# Varying a minibinder against a Levybacteria CARD domain-containing protein

The target is a CARD domain-containing protein from Candidatus Levybacteria, possibly a single domain of it.

Target sequence: MLKHFYSYIVETESIEIELANLDLSEKEKEHLLRLVDSNINHSVVDTILSELCEEDKKEFLKHIKNKNQEKSWKMLYSKIQNAEEKIKKAAEDVKKEILEDIRALKKAK

Starting binder sequence: MDVDEMFKRAEEAAYEAFFDLQILRAELDGSKRARRRRRRRRRFEKSLFLQALRLLMAARRRQ

The predicted pose of the binder on its target:
Amino acid sequence: MLKHFYSYIVETESIEIELANLDLSEKEKEHLLRLVDSNINHSVVDTILSELCEEDKKEFLKHIKNKNQEKSWKMLYSKIQNAEEKIKKAAEDVKKEILEDIRALKKAK
Amino acid sequence: MDVDEMFKRAEEAAYEAFFDLQILRAELDGSKRARRRRRRRRRFEKSLFLQALRLLMAARRRQ
Repeated sequence: MLKHFYSYIVETESIEIELANLDLSEKEKEHLLRLVDSNINHSVVDTILSELCEEDKKEFLKHIKNKNQEKSWKMLYSKIQNAEEKIKKAAEDVKKEILEDIRALKKAK
Repeated sequence: MDVDEMFKRAEEAAYEAFFDLQILRAELDGSKRARRRRRRRRRFEKSLFLQALRLLMAARRRQ
């Protein structure tokens, strides 16, 4: 389910697979995945705001508030070099951190 | 803190993350101060994630 304008280029299946091995309820998994989503969102937003000037930040936030995925991407493509790659990397870096932490907890005795 | 309280905190954190984008609208200058606050919140939310996961795994104990 798309939650953010960038959700279609970011998958969390790898994290879901790691959590599935822990015999968690669906409610427990949903709560944990919301925190993952929040972590990813912070990293993506930081990346975007670091590339935009003040006027563009204001306009970008309008597109986010209006949930206009098309205008959000159109602006990012015009204003940020390699926008999709940078956003995907920001999300993937967080995913890697979280996966490593989950795996470490699973190996801890 | 029990598992139910951990989940309530996780739901509150998710709610605030959703509002972080609206807070960004209020801090339109994009200052380094705003960036530091977002990174601090991310670290805190990751800490909550790890604490919740650790507690859930301990409660399971293969039981």

The structures and the effect of every replacement are computed, inferred from how a model judges the interface rather than measured.

## 1. Leu21→Met and Arg39→Met

With methionine at one position in each binder helix, this variant comes out level in the prediction. The starting design has no reliable placement on the target. Here Met21 rests against target Asn41 and Val45, and Met39 grazes target Asp46, but these contacts bring no advantage. The starting design remains the template, the best design so far on which each new variant is built.

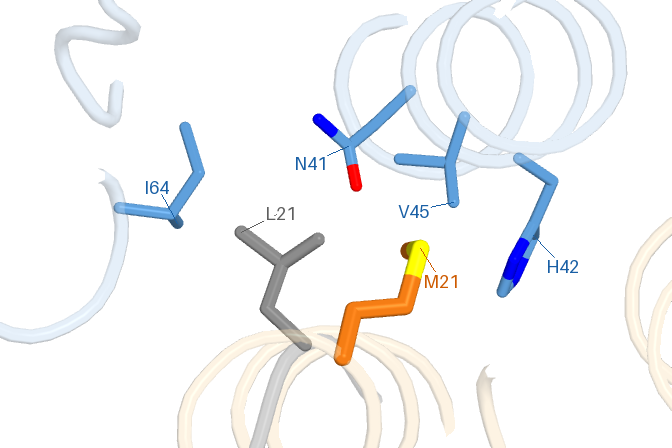
Leu21→Met beside target Asn41, His42, Val45 and Ile64, with the old side chain gray, the new one orange and target residues blue. Throughout, dashed lines are the polar contacts of just the one model drawn; the description keeps to bonds found in a majority of the models.

## 2. Ala17→Val and Asp29→Asn

Enlarging an alanine in the binder's first helix and neutralizing an aspartate in its loop leaves the prediction about even. Neither design docks convincingly, so there are no contacts to interpret, and the template stays.

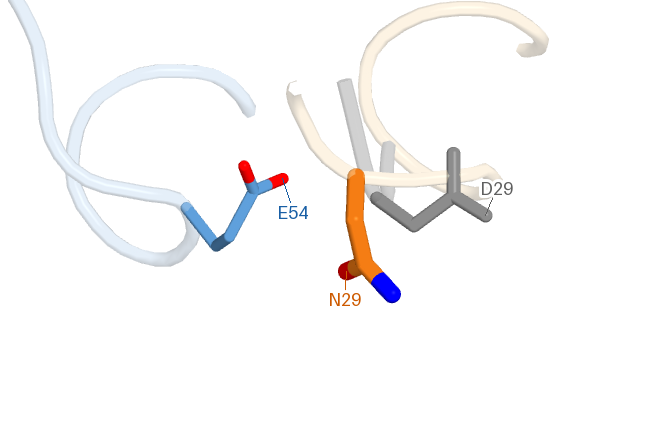
Asp29→Asn, shown with target Glu54.

## 3. Phe7→His, Leu28→Phe and Leu53→Met

These replacements, in the first helix, loop and second helix respectively, also come out level. The binder's placement remains uncertain, and none is kept.

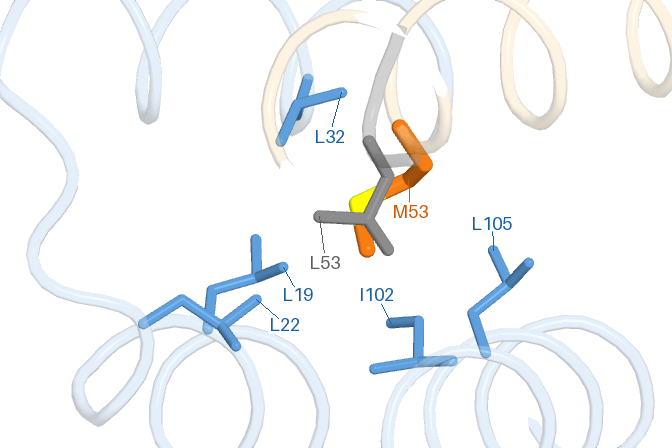
Leu53→Met among target Leu19, Leu22, Leu32, Ile102 and Leu105.

## 4. Asp29→Lys and Arg42→Leu

Reversing the loop charge and removing a charge from the second helix ties with the template. Binder Lys29 only brushes target Glu54, while Leu42 lies against target His42 and Asp46. Contacts alone are evidently not enough, and both replacements are dropped.

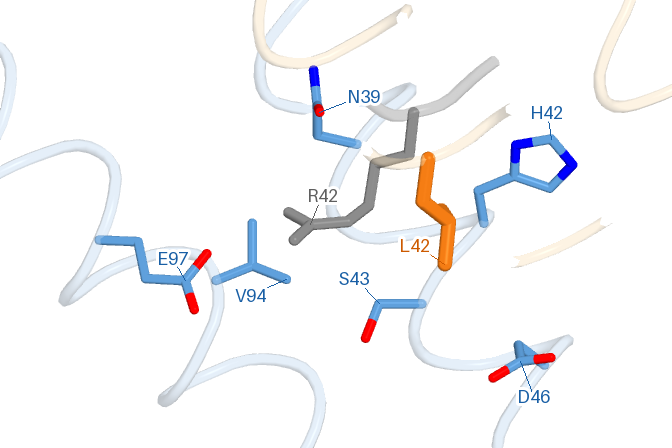
Arg42→Leu with target Asn39, His42, Asp46 and Glu97 among the surrounding residues.

## 5. Leu28→Phe and Leu53→Ala

This pair comes out behind in the prediction and is discarded. Phe28 also appeared in variant 3 without a net penalty, which casts suspicion on Ala53: methionine preserves leucine's nonpolar bulk, whereas alanine removes most of it. That is only an inference, since position 7 also differs and neither variant has a dependable pose.

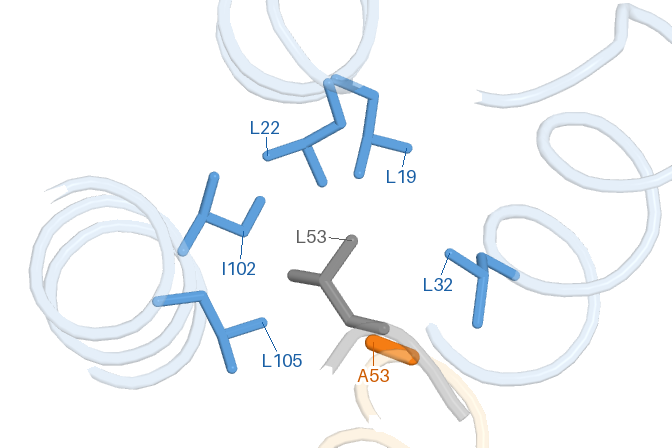
Leu53→Ala among target Leu19, Leu22, Leu32, Ile102 and Leu105.

## 6. Phe7→Ile, Leu50→Ala and Arg60→Ala

Changing the first helix at position 7 and trimming two side chains in the second puts the variant behind. Without a settled pose, contacts cannot explain the loss or assign it to one replacement. The template is unchanged.

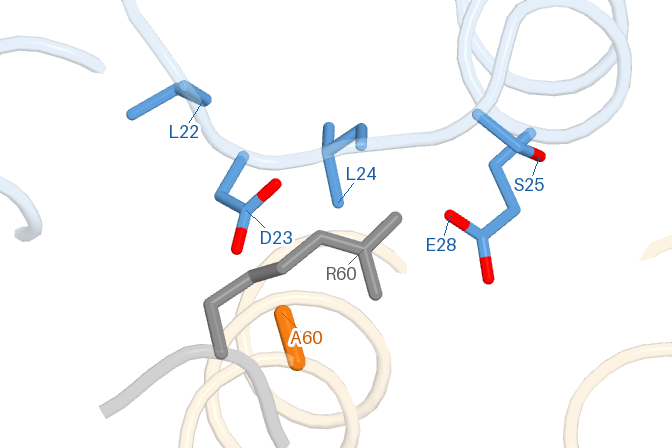
Arg60→Ala near target Leu22, Asp23, Leu24, Ser25 and Glu28.

## 7. Phe7→Met and Arg25→His

With these two replacements in the first helix, the variant comes out ahead in the prediction. The binder now has a discernible pose, in which Met7 leans on target Glu28 and His25 just reaches target Leu61 and Lys65. A flexible methionine may fit more easily than a rigid ring, and losing arginine may ease repulsion near Lys65, but neither effect is isolated. This becomes the template.

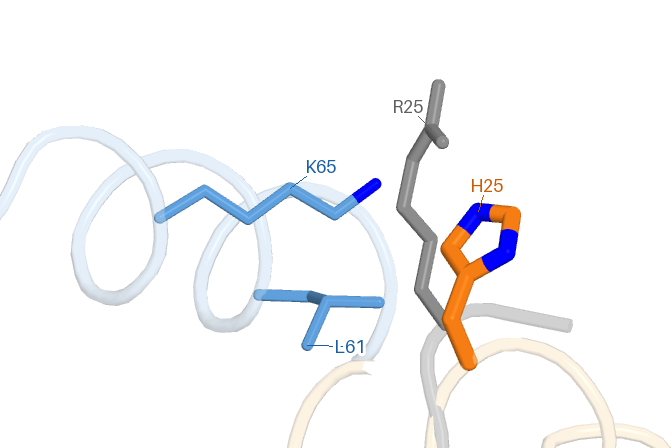
Arg25→His beside target Leu61 and Lys65.

## 8. Glu45→Leu and Leu48→Ile

This pair in the second helix moves ahead of the template and is carried forward. Binder Glu45 lay against target Leu35 and hydrogen-bonded to Ser38 and His42. Leu45 gives up those bonds and sits against target Asn39 and His42, while position 48 has no consistent partner with either side chain.

The pose also shifts. Binder Glu11 reaches target Leu35 and binder Leu21 meets target His42 and Val45, while binder Ala14 and Leu24 lose contacts. The gain may come from this reseating as much as from any one side chain.

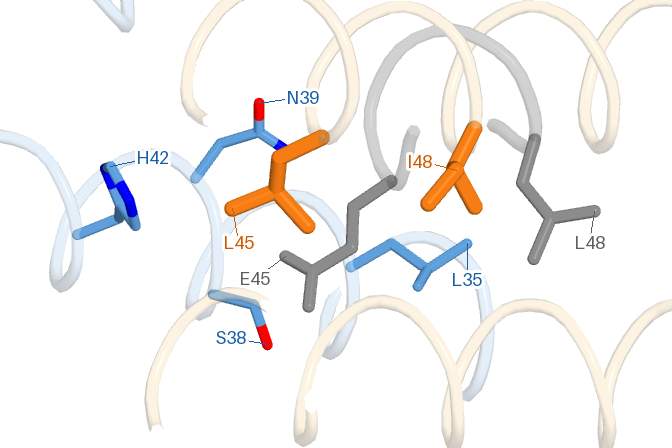
Glu45→Leu and Leu48→Ile with target Leu35, Ser38, Asn39 and His42.

## 9. Leu21→Phe

A larger, aromatic side chain in the first helix comes out even. Leu21 was nestled against target His42, Val45 and Asp46, whereas Phe21 merely skims target Lys65 in an altered pose. New contacts may compensate, including a salt bridge from binder Arg42 to target Glu97 and packing of binder Ile48 on target Leu35. The template keeps leucine.

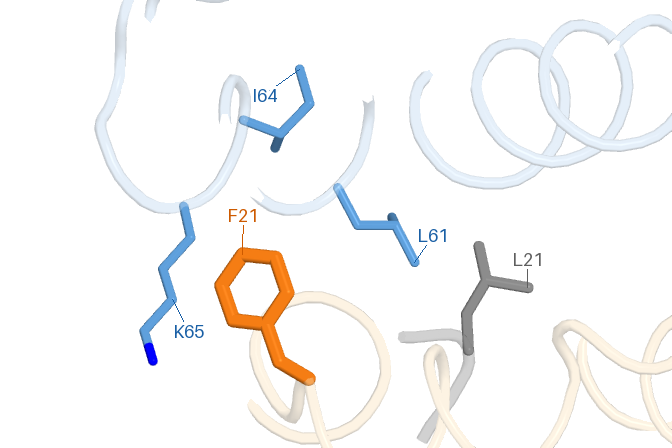
Leu21→Phe with target Leu61, Ile64 and Lys65, the old binder overlaid on the new pose.

## 10. Lys46→Ala and Leu50→Met

The prediction places this second-helix variant alongside the template. Ala46 loses the lysine's salt bridges to target Glu97 and Asp101 but retains the backbone hydrogen bond to Asn39. Met50 keeps the leucine's contact with target Asp101 and extends to Leu105. Either the salt bridges contribute little or the added packing offsets their loss. Neither replacement is kept.

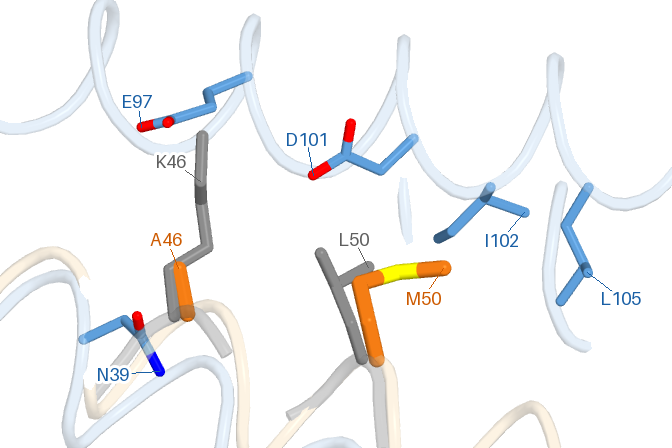
Lys46→Ala and Leu50→Met with target Asn39, Glu97, Asp101, Ile102 and Leu105.

## 11. Phe49→Arg

This single replacement in the second helix comes out far behind in the prediction. Phe49 fills a nonpolar pocket formed by target Leu32, Leu35, Val36, Ile98 and Ile102. With arginine, the binder no longer docks reliably. The likely reason is that such a pocket cannot offset the cost of taking a charged group out of water. The template retains Phe49.

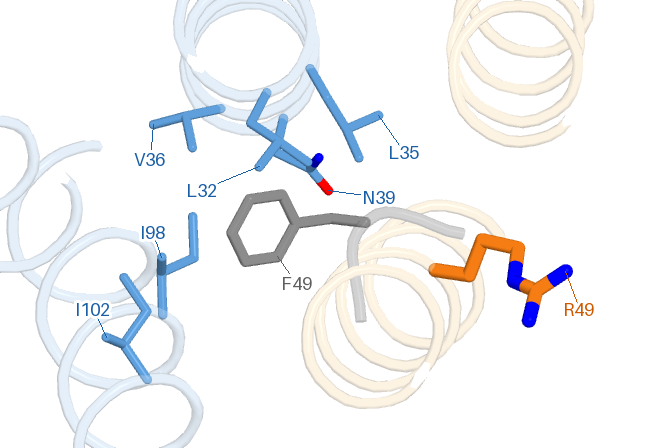
Phe49→Arg among target Leu32, Leu35, Val36, Asn39, Ile98 and Ile102.

## 12. Glu11→Ile

Making this first-helix position nonpolar leaves the variant level. Ile11 preserves the glutamate's packing against target His31 and Leu35 but loses its hydrogen bond to His31 and salt bridge to Arg34. Those polar links appear dispensable, perhaps because water competes for them. Glu11 stays.

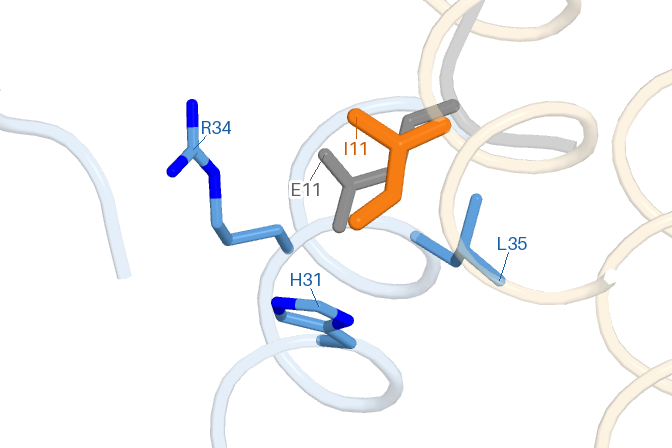
Glu11→Ile beside target His31, Arg34 and Leu35.

## 13. Arg38→Leu

Leucine at this second-helix position brings the variant out ahead, making it the template. Arg38 lay against target Asp46 and formed a salt bridge with it. Leu38 covers a broader patch, comprising target His42, Val45 and Asp46. Meanwhile binder Arg35 takes over the salt bridge and touches target Leu49, binder Leu28 meets target Leu61, and binder Glu11 loses several contacts. The benefit plausibly comes from adding nonpolar packing while Asp46 still finds a charged partner.

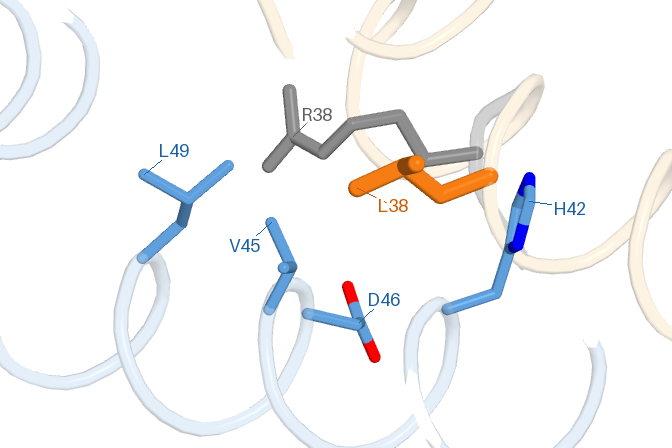
Arg38→Leu with target His42, Val45, Asp46 and Leu49, the old binder overlaid on the new pose.

## 14. Ala26→Leu, Lys46→Arg, Leu50→Ala and Arg61→Asp

Together these replacements come out ahead in the prediction, and all enter the template. In the first helix, Leu26 reaches target Lys57 and Leu61, where alanine had no lasting contact. In the second, Arg46 keeps the salt bridges to target Glu97 and Asp101 and adds Glu100, as suits a broad charged group facing an acidic cluster. Asp61 pairs with target Lys109, which the like-charged arginine did not engage.

Ala50 only grazes target Asp101 and Leu105, giving up the leucine's packing on Asp101. It also appeared in variant 6, which fell behind, so a group's result says little about each member.

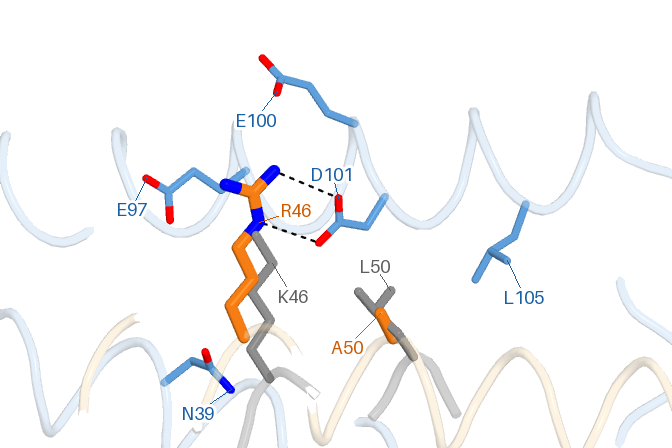
Lys46→Arg and Leu50→Ala with target Asn39, Glu97, Glu100, Asp101 and Leu105.

## 15. Gln22→Ile, Met57→Gln and Ala59→Leu

This variant also finishes ahead and becomes the template. In the first helix, Ile22 keeps the glutamine's contact with target Leu61, offering it a wholly nonpolar partner. In the second, Gln57 retains the methionine's contacts with target Leu22 and Leu105 but not Lys109, and position 59 still has no regular partner.

Elsewhere, binder Asp4 gains a hydrogen bond to target His31 and binder Leu56 meets target Leu24, while binder Arg46 and Leu53 lose some contacts. This mixed picture does not clearly explain the gain.

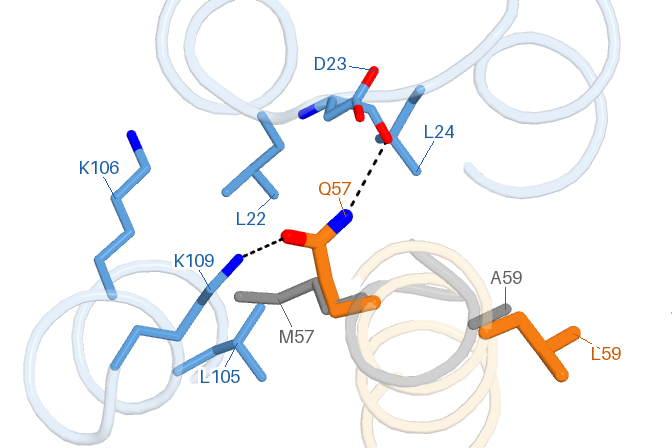
Met57→Gln and Ala59→Leu near target Leu22, Asp23, Leu24, Leu105, Lys106 and Lys109.

## 16. Phe18→Asn

Swapping a first-helix ring for a small amide comes out about equal. Phe18 rested on target Val45. Asn18 instead lies against target His42 and hydrogen-bonds to the backbone of Ser38 and His42. Polar bonding seems able to stand in for nonpolar packing here, and the template keeps Phe18.

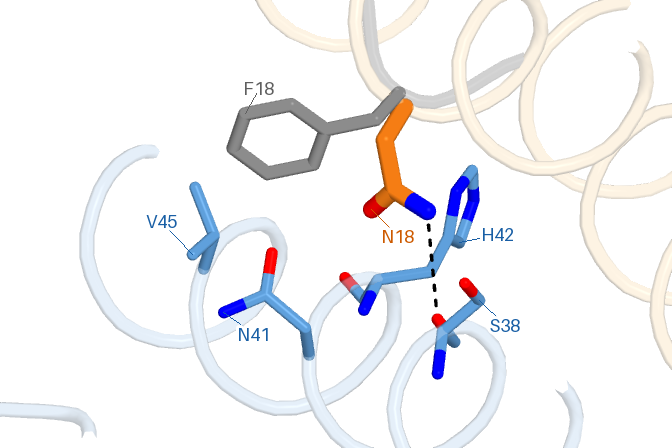
Phe18→Asn beside target Ser38, Asn41, His42 and Val45.

## 17. Leu26→Pro and Arg46→Ser

With one replacement in each helix, the variant falls far behind in the prediction and is discarded. Pro26 loses the leucine's contacts with target Lys57 and Leu61. Ser46 hydrogen-bonds to target Asn39 and Glu97 but cannot reproduce the salt bridges to Glu100 and Asp101. Binder Asp4, Glu11 and Leu21 also lose contacts, while new ones form around the binder's loop.

Proline lacks the backbone NH that a helix needs, and variant 10 tolerated an uncharged residue at 46. Pro26 is therefore the likelier cause, although it is not tested alone.

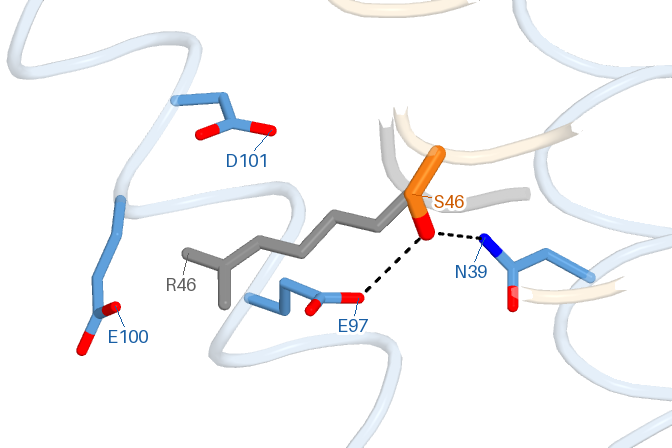
Arg46→Ser with target Asn39, Glu97, Glu100 and Asp101.

## The best design and what the target favors

Variant 15 is the best overall, combining the replacements from variants 7, 8, 13, 14 and 15. It comes out far ahead of the starting design, with a confidently predicted interface.

Final binder sequence: MDVDEMMKRAEEAAYEAFFDLIILHLELDGSKRARRRLRRRRRFLRSIFAQALRLLQALRDRQ

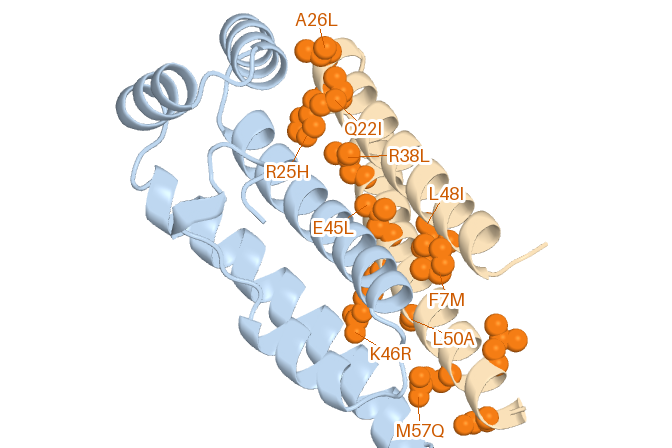
The final complex, with the target pale blue, the binder pale orange and side chains that differ from the start as orange spheres.

The predictions most clearly favor a large nonpolar side chain at binder position 49, where phenylalanine sits against target Leu32, Val36, Ile98 and Ile102. Binder Ile48, Leu53 and Leu56 extend this packing over target Leu35, Ile102, Leu105, Leu24 and Leu32. Leucine is also favored over arginine at binder position 38, although its direct contacts are not evident in the final model.

A further stretch of the modelled interface places binder Leu45 and Leu21 on target His42, and binder Ile22 and Leu26 on target Leu61. Binder His25 hydrogen-bonds to target Asp46 and Lys57, and binder Met7 rests on target His31. Apart from Leu21, these residues arrive in groups, so their individual value is uncertain.

Around this packing, the favored design matches charges. Binder Arg42 and Arg46 face the target's acidic Glu97, Glu100 and Asp101, and binder Arg60 pairs with target Glu28. Binder Asp4, Asp29 and Asp61 meet target Lys27, Lys57 and Lys109. Binder positions 11 and 18 accept both the polar and nonpolar side chains tried.

The predictions argue most strongly against putting a charge into the Phe49 pocket. More tentatively, they disfavor proline at binder position 26, especially with the loss of Arg46, and shrinking Leu53 to alanine.